# Reading an antibody interface on a UPF0033 domain

Our target is a small UPF0033 domain-containing protein from Moorellaceae. The site spans two helical stretches and the loops beside them, mixing greasy side chains with charged ones.

The target: MAVYRLDTCGEMCPIPIVRTKVKLKELQPGDLLIVTSDHSCTSRSLAETVQKMGHRVEVREVAHGVWEVVIEKV

The starting antibody Fv: VH: EVQLLESGGGLVRPGGSLRLSCAASEFTFSYEYIVWVRQAPGKGLEWVSAIIVQINETYYADSVKSRFTISRDNSKNTLYLQMNSLRAEDTAVYYCARPEYDEEQLEALWGRGTLVTVSS VL: QSVLTQPPSVSAAPGQKVAVSCSGSSSNIGRNGVSWYQQLPGTAPKLLIYDDNKRPSGIPDRFSGSKSGTSATLGITGLQTGDEADYYCGTFEYPDMAIVFGGGTRLTVL

Predicted complex (target, then binder):
Amino acid sequence: MAVYRLDTCGEMCPIPIVRTKVKLKELQPGDLLIVTSDHSCTSRSLAETVQKMGHRVEVREVAHGVWEVVIEKV
Amino acid sequence: EVQLLESGGGLVRPGGSLRLSCAASEFTFSYEYIVWVRQAPGKGLEWVSAIIVQINETYYADSVKSRFTISRDNSKNTLYLQMNSLRAEDTAVYYCARPEYDEEQLEALWGRGTLVTVSS
Amino acid sequence: QSVLTQPPSVSAAPGQKVAVSCSGSSSNIGRNGVSWYQQLPGTAPKLLIYDDNKRPSGIPDRFSGSKSGTSATLGITGLQTGDEADYYCGTFEYPDMAIVFGGGTRLTVL
């Protein structure tokens, strides 16, 4: 299991979702990808998208106005 | 200048086929999300399809699914929209676009459009 | 395919102001950023507003955007005859990576 990070602060949909999909293609099952965003609506839409892809996902607010979307590739 | 340019529109009979091109000028497609949007005469904008270029992942509106296919050339400078089994309701100006603004890296871009007329 | 609801037309005199509404649902406007596009007669759409209320470089501040719940509004003040155009709202729907547009609003400057 490896842990990767993707900083998408300052970016709006669809860009963080597109970048996450690209990164997930490079990862192996069991790897974690932690996507950081400063938009709450991006975090919700990203979580829904990766969940529909079959991955495990948790969203957490790590600072005021900053979210992490923690994705386990399945 | 940096721009998108559509071509390949024309008159075609119902049931026919046509291939549209979307060429990047003064850049290579590195933006990940490019769309086709159409506008029937006197009507509004309708999303048709999209591609995440880097991973070749494609999306289609239900109205065109299985009839339209996005692809790209080997140079990654041109996207194509292959349109098969065309119907009168496909008559529209077709735009390719990078529709959103990214303050850090990318501007929104829309092509000038190319007209497709499907008529007997 | 979903369509956002806009009034078909609005009008006002030069120098005045108008508002253009855009109504959607919790699955689109209520969740995702709203963009506004200007389409001048015979031209391609041009982005005016993104992420509900932000202006791209070169768009004057007399154009403004706002959102409340599942409704968004484009505001235009100091109307000029060159503002006469069709205006479309748009937003994304996930996870299908689709764009949903409004039906468009024709602005007439009288």

H: and L: mark the binder's heavy and light chains, each numbered sequentially, and unprefixed residues belong to the target. Every structure and outcome here comes from prediction, with nothing measured at the bench.

At the start, the heavy chain covers P14, V18, K21 and V22, while the light chain reaches M12, H39 and the helix carrying S45, E48 and K52. We compare each mutant with the baseline, the best design so far.

## H:Y59->F/L:Y50->K

Binding-wise, this mutant is predicted to be essentially unchanged, so we keep the baseline. In CDR-H2, removing the H:Y59 hydroxyl removes its hydrogen bond to K21. Framework L:K50 only grazes M12, where tyrosine made firm contact. Both contacts look dispensable, though H:Y31 newly meeting V22 may compensate.

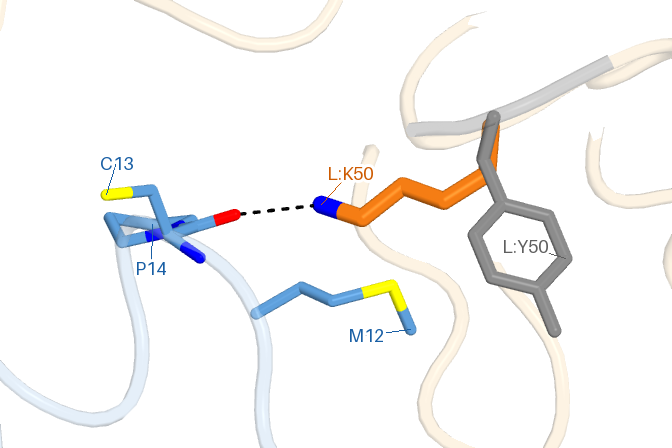
L:Y50->K near M12, C13 and P14, with the old side chain gray, the new one orange and target residues blue. Here and below, any dashes link polar atoms that lie close in one sampled model; the discussion ignores those that don't recur across predictions.

## H:Y59->S/L:P95->I

Once these swaps are made, the predicted interaction is badly undermined. H:Y59 had bonded to K21, and L:P95 in CDR-L3 had rested against T49 and K52. The mutant has no reliable placement, so we cannot tell which swap matters.

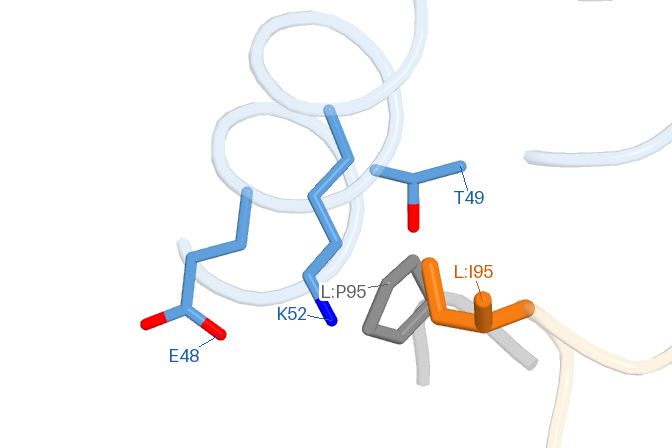
L:P95->I with E48, T49 and K52.

## L:D51->H/L:F92->L

The complex with this mutant is likely far looser than the baseline's. The swaps replace the CDR-L2 aspartate that hydrogen-bonds to H39 and the CDR-L3 ring against P14. The binding geometry is again too uncertain to explain the result.

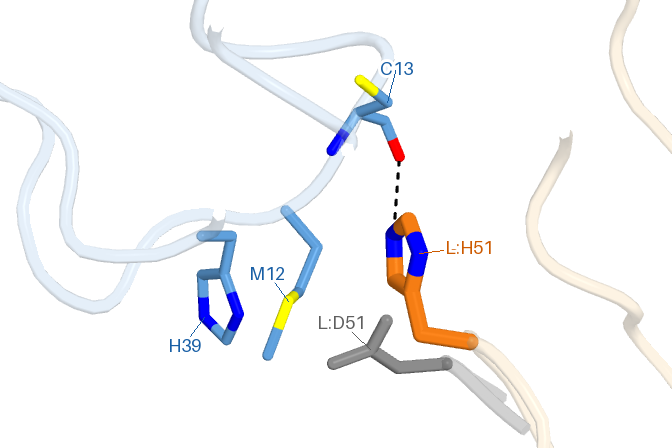
L:D51->H with M12, C13 and H39.

## H:E57->D/L:Y94->L/L:P95->E

Predicted binding improves, and this mutant becomes the baseline. H:D57 in CDR-H2 keeps the salt bridge to K21. In CDR-L3, L:L94 meets S45 and E48, giving up tyrosine's contacts with C13, P14 and I17, while L:E95 makes no lasting contact. Nearby, L:F92 reaches I17, and L:R31 takes over the S45 hydrogen bond from L:N32. Perhaps the loop sits better, but no single swap can take the credit.

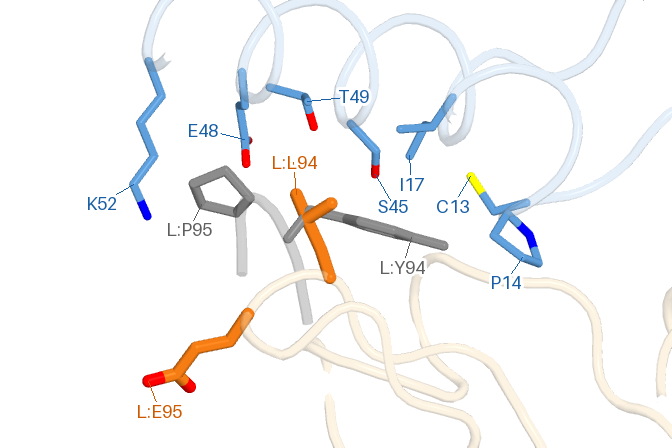
L:Y94->L/L:P95->E with C13, P14, I17, S45, E48, T49 and K52.

## H:Y59->Q/L:D51->E/L:L94->M

With these swaps, the modelled interaction weakens sharply. H:Q59 lets go of K21, and the longer L:E51 bonds to the M12 backbone instead of H39. L:M94 reaches C13 and I17, but L:R31 loses its S45 bond and approaches the like-charged R44. The new contacts apparently cannot repay the losses.

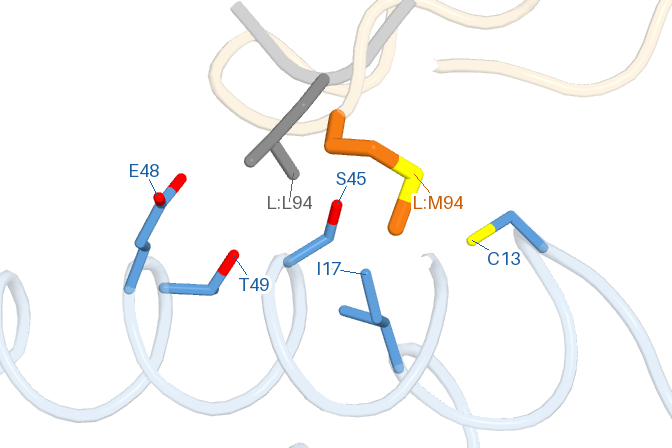
L:L94->M with C13, I17, S45, E48 and T49.

## H:Y101->F/L:R31->Y/L:F92->M

This mutant likely forms a much looser complex. Position H:101 in CDR-H3 skims M12 with either ring. In CDR-L1, tyrosine trades arginine's E48 salt bridge and S45 bond for a hydrogen bond to E48. L:M92 keeps P14 but leaves C13 and I17. Lost charge pairing and poorer nonpolar cover are both plausible costs.

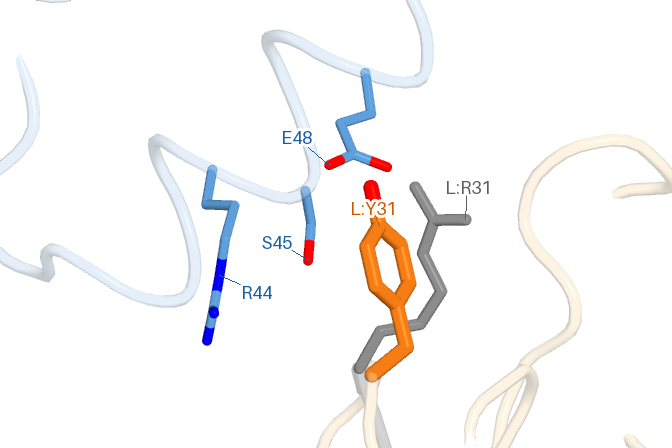
L:R31->Y with R44, S45 and E48, the old binder laid onto the new pose.

## H:E100->P/L:E95->L

Binding is predicted to improve, and we carry both swaps forward as the baseline. H:P100 in CDR-H3 still touches M12, while its neighbor H:Y101 gains a backbone-to-backbone hydrogen bond with M12 and contact with I15. Proline restricts the backbone and may hold that arrangement. L:L95 now lies against E48, which glutamate would tend to repel. The H:D57 salt bridge goes, but so does a close approach of acidic H:E104 to E11.

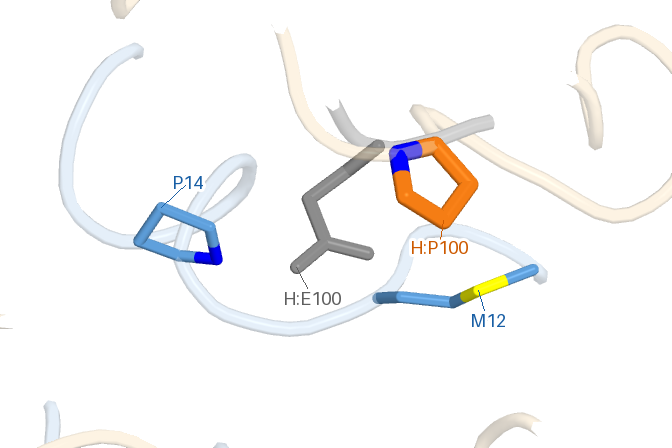
H:E100->P with M12 and P14.

## H:P100->W/L:N32->F/L:L94->N

Once these swaps are in, the predicted interaction is severely undermined. Bulky H:W100 shifts to P14 and I15, and H:Y101 loses both its new contacts. In CDR-L1, L:F32 touches C13 and S45 but cannot form asparagine's hydrogen bond to S45. Polar L:N94 abandons C13, P14, I17 and S45, which leucine covers in this baseline.

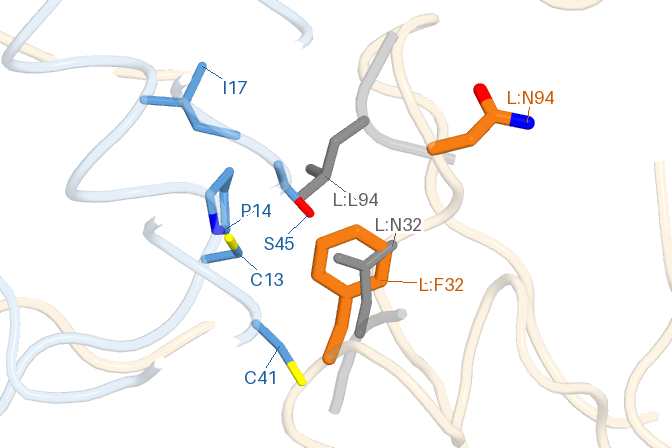
L:L94->N/L:N32->F with C13, P14, I17, C41 and S45.

## H:I52->V/L:D96->G

The complex is likely far looser than the baseline's. Shortening H:I52 in CDR-H2 keeps V18 but loses K21. L:D96 only brushed K52, yet glycine may loosen CDR-L3, and L:L94 does slip off C13 and P14.

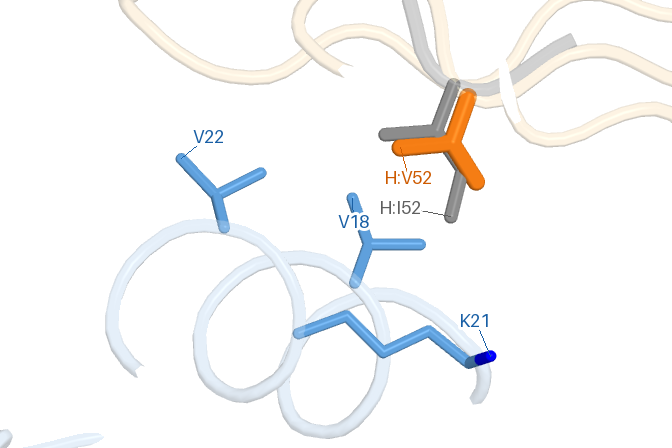
H:I52->V with V18, K21 and V22.

## H:Y33->R/H:I52->V

Predicted binding is heavily impaired. H:Y33 in CDR-H1 had covered P14 and V18, and H:I52 had spanned V18 and K21. Arginine seems a poor partner for that nonpolar patch, but there is no dependable structure to check, and the valine also featured in the previous setback.

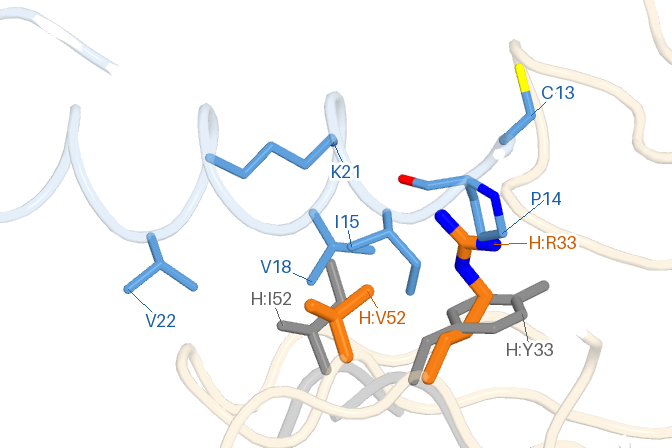
H:I52->V/H:Y33->R with C13, P14, I15, V18, K21 and V22, the mutant laid onto the earlier design's pose.

## H:I52->L/H:I55->V

After these CDR-H2 swaps, the modelled interaction is much weaker. H:L52 keeps V18 and H:V55 keeps V22 and K25, but both lose K21, as does L:M97. H:Y33 also leaves V18. Even conservative swaps seem to disturb this close fit.

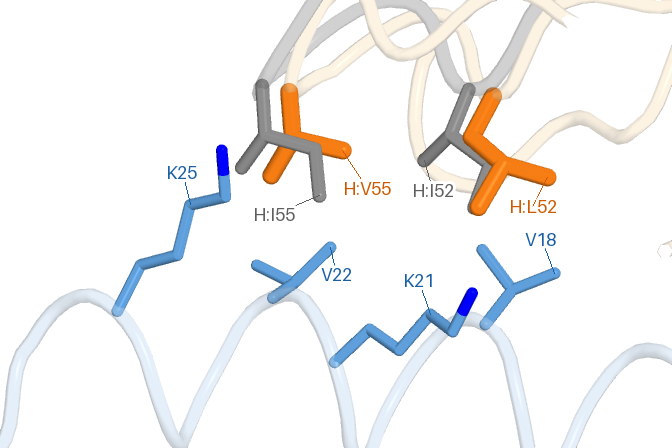
H:I55->V/H:I52->L with V18, K21, V22 and K25.

## L:N32->R/L:D51->I/L:L95->I

This mutant's complex is likely much looser. L:R32 preserves the S45 hydrogen bond, L:I51 exchanges the H39 bond for contact with M12, and L:I95 meets K52 instead of E48. L:M97 loses K21. These modest shifts do not clearly explain so large a drop.

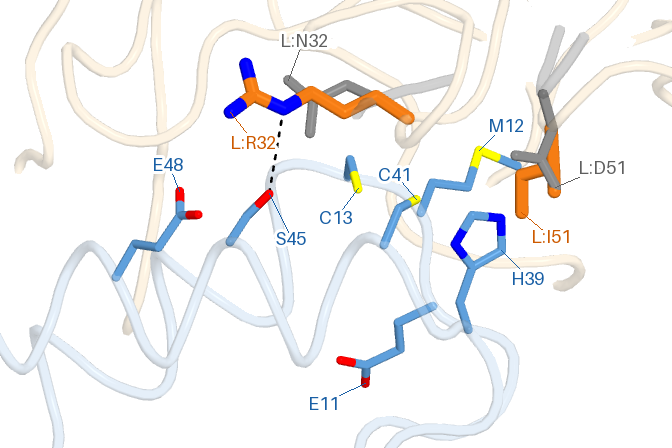
L:N32->R/L:D51->I with E11, M12, C13, H39, C41, S45 and E48.

## L:D51->S/L:L94->W

Binding is predicted to be impaired, though less drastically. L:S51 loses the H39 bond. L:W94 retains only S45 of leucine's partners, suggesting that it is too large to settle beside C13, P14 and I17. The L:N32 bond to S45 also disappears.

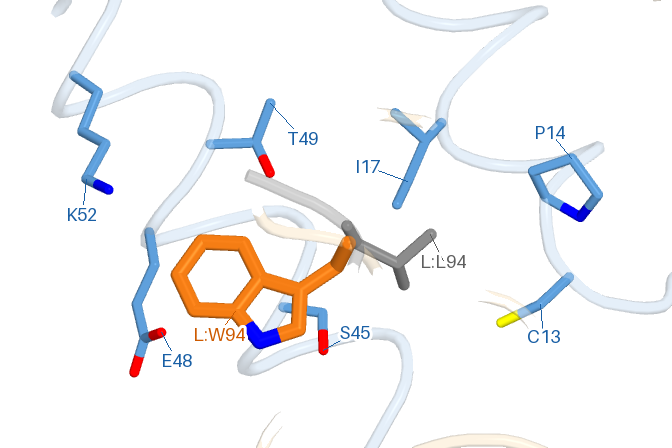
L:L94->W with C13, P14, I17, S45, E48, T49 and K52.

## H:Y31->F/H:D57->E/L:D51->T

With these swaps, the predicted interaction is roughly preserved, and the baseline stays. In CDR-H1, H:F31 merely brushes V18, where tyrosine covered I15, V18 and R19. L:T51 loses the H39 bond, while the longer H:E57 restores the K21 salt bridge. That gain may offset the losses. Either way, the H39 bond appears not to be essential.

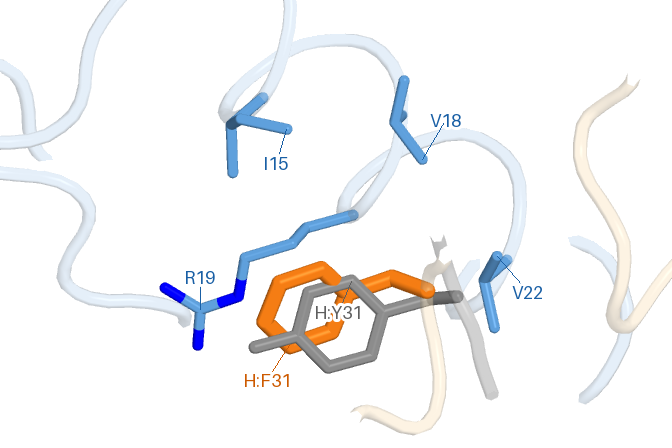
H:Y31->F with I15, V18, R19 and V22.

## H:D57->Q/H:Y59->W/L:L95->R

The complex is likely far looser than the baseline's. The swaps remove an acid near K21, the tyrosine bonded to K21 and the leucine against E48. Arginine could in principle pair with E48, but no trustworthy arrangement emerges to show it.

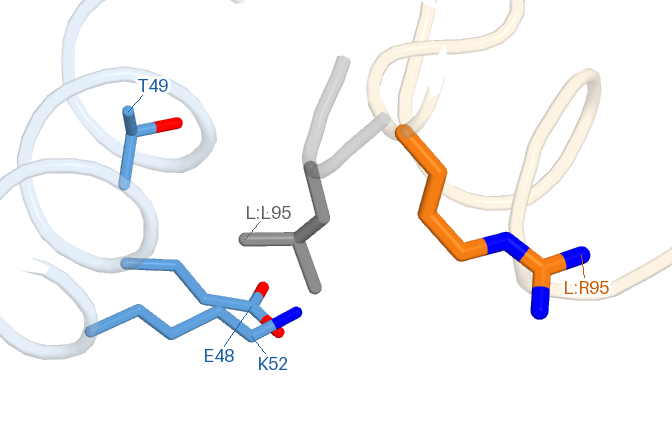
L:L95->R with E48, T49 and K52.

## H:P100->A/H:L106->G/L:A98->S

Predicted binding is greatly impaired. In CDR-H3, H:A100 still touches M12 and H:G106 still skims it, while position L:98 in CDR-L3 stays clear of the target. The contacts explain little, though replacing proline and introducing glycine could make CDR-H3 too flexible.

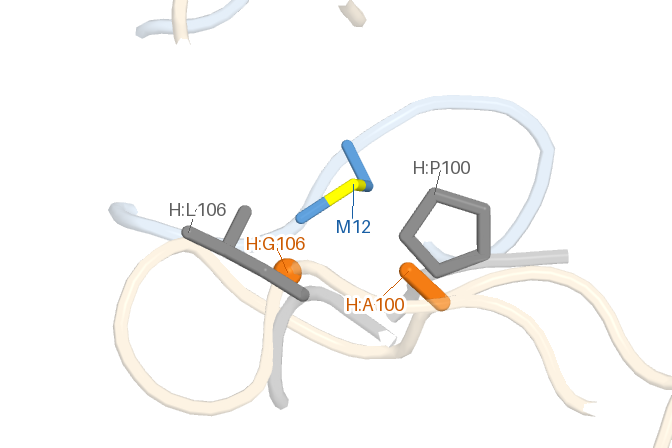
H:P100->A/H:L106->G with M12.

## What this target wants

Our best design carries H:E57->D/H:E100->P/L:Y94->L/L:P95->L. It is predicted to bind far better than the start, with a confidently modelled interface.

Its sequence: VH: EVQLLESGGGLVRPGGSLRLSCAASEFTFSYEYIVWVRQAPGKGLEWVSAIIVQINDTYYADSVKSRFTISRDNSKNTLYLQMNSLRAEDTAVYYCARPPYDEEQLEALWGRGTLVTVSS VL: QSVLTQPPSVSAAPGQKVAVSCSGSSSNIGRNGVSWYQQLPGTAPKLLIYDDNKRPSGIPDRFSGSKSGTSATLGITGLQTGDEADYYCGTFELLDMAIVFGGGTRLTVL

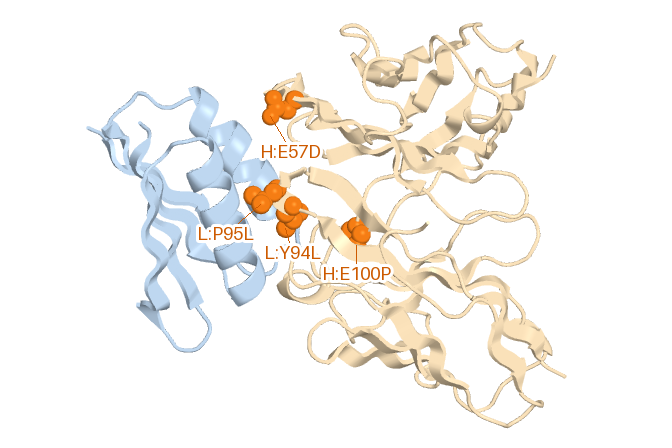
The whole final complex, with the target pale blue, the binder pale orange and side chains that differ from the start as orange spheres.

Because the swaps always come in groups, these preferences are inferences. The predictions favor close nonpolar cover from C13 to V22: aromatic rings at H:33 and L:92, isoleucines at H:52 and H:55, and leucine at L:94, with L:M97 against I17 and K21. At M12, they favor proline at H:100 beside the backbone hydrogen bond from H:Y101.

Toward the other helix, they favor L:R31 pairing with E48, L:N32 bonding to S45 and leucine at L:95. Near K21, either acid serves at H:57, and tyrosine or phenylalanine at H:59. At L:51, aspartate bonds to H39, though threonine seems tolerated.

The predictions argue against reshaping the CDR-H2 isoleucines, putting tryptophan or asparagine at L:94, and making either CDR3 loop more flexible. Fit across the nonpolar patch appears to matter more than the hydrogen bonds to K21 or H39.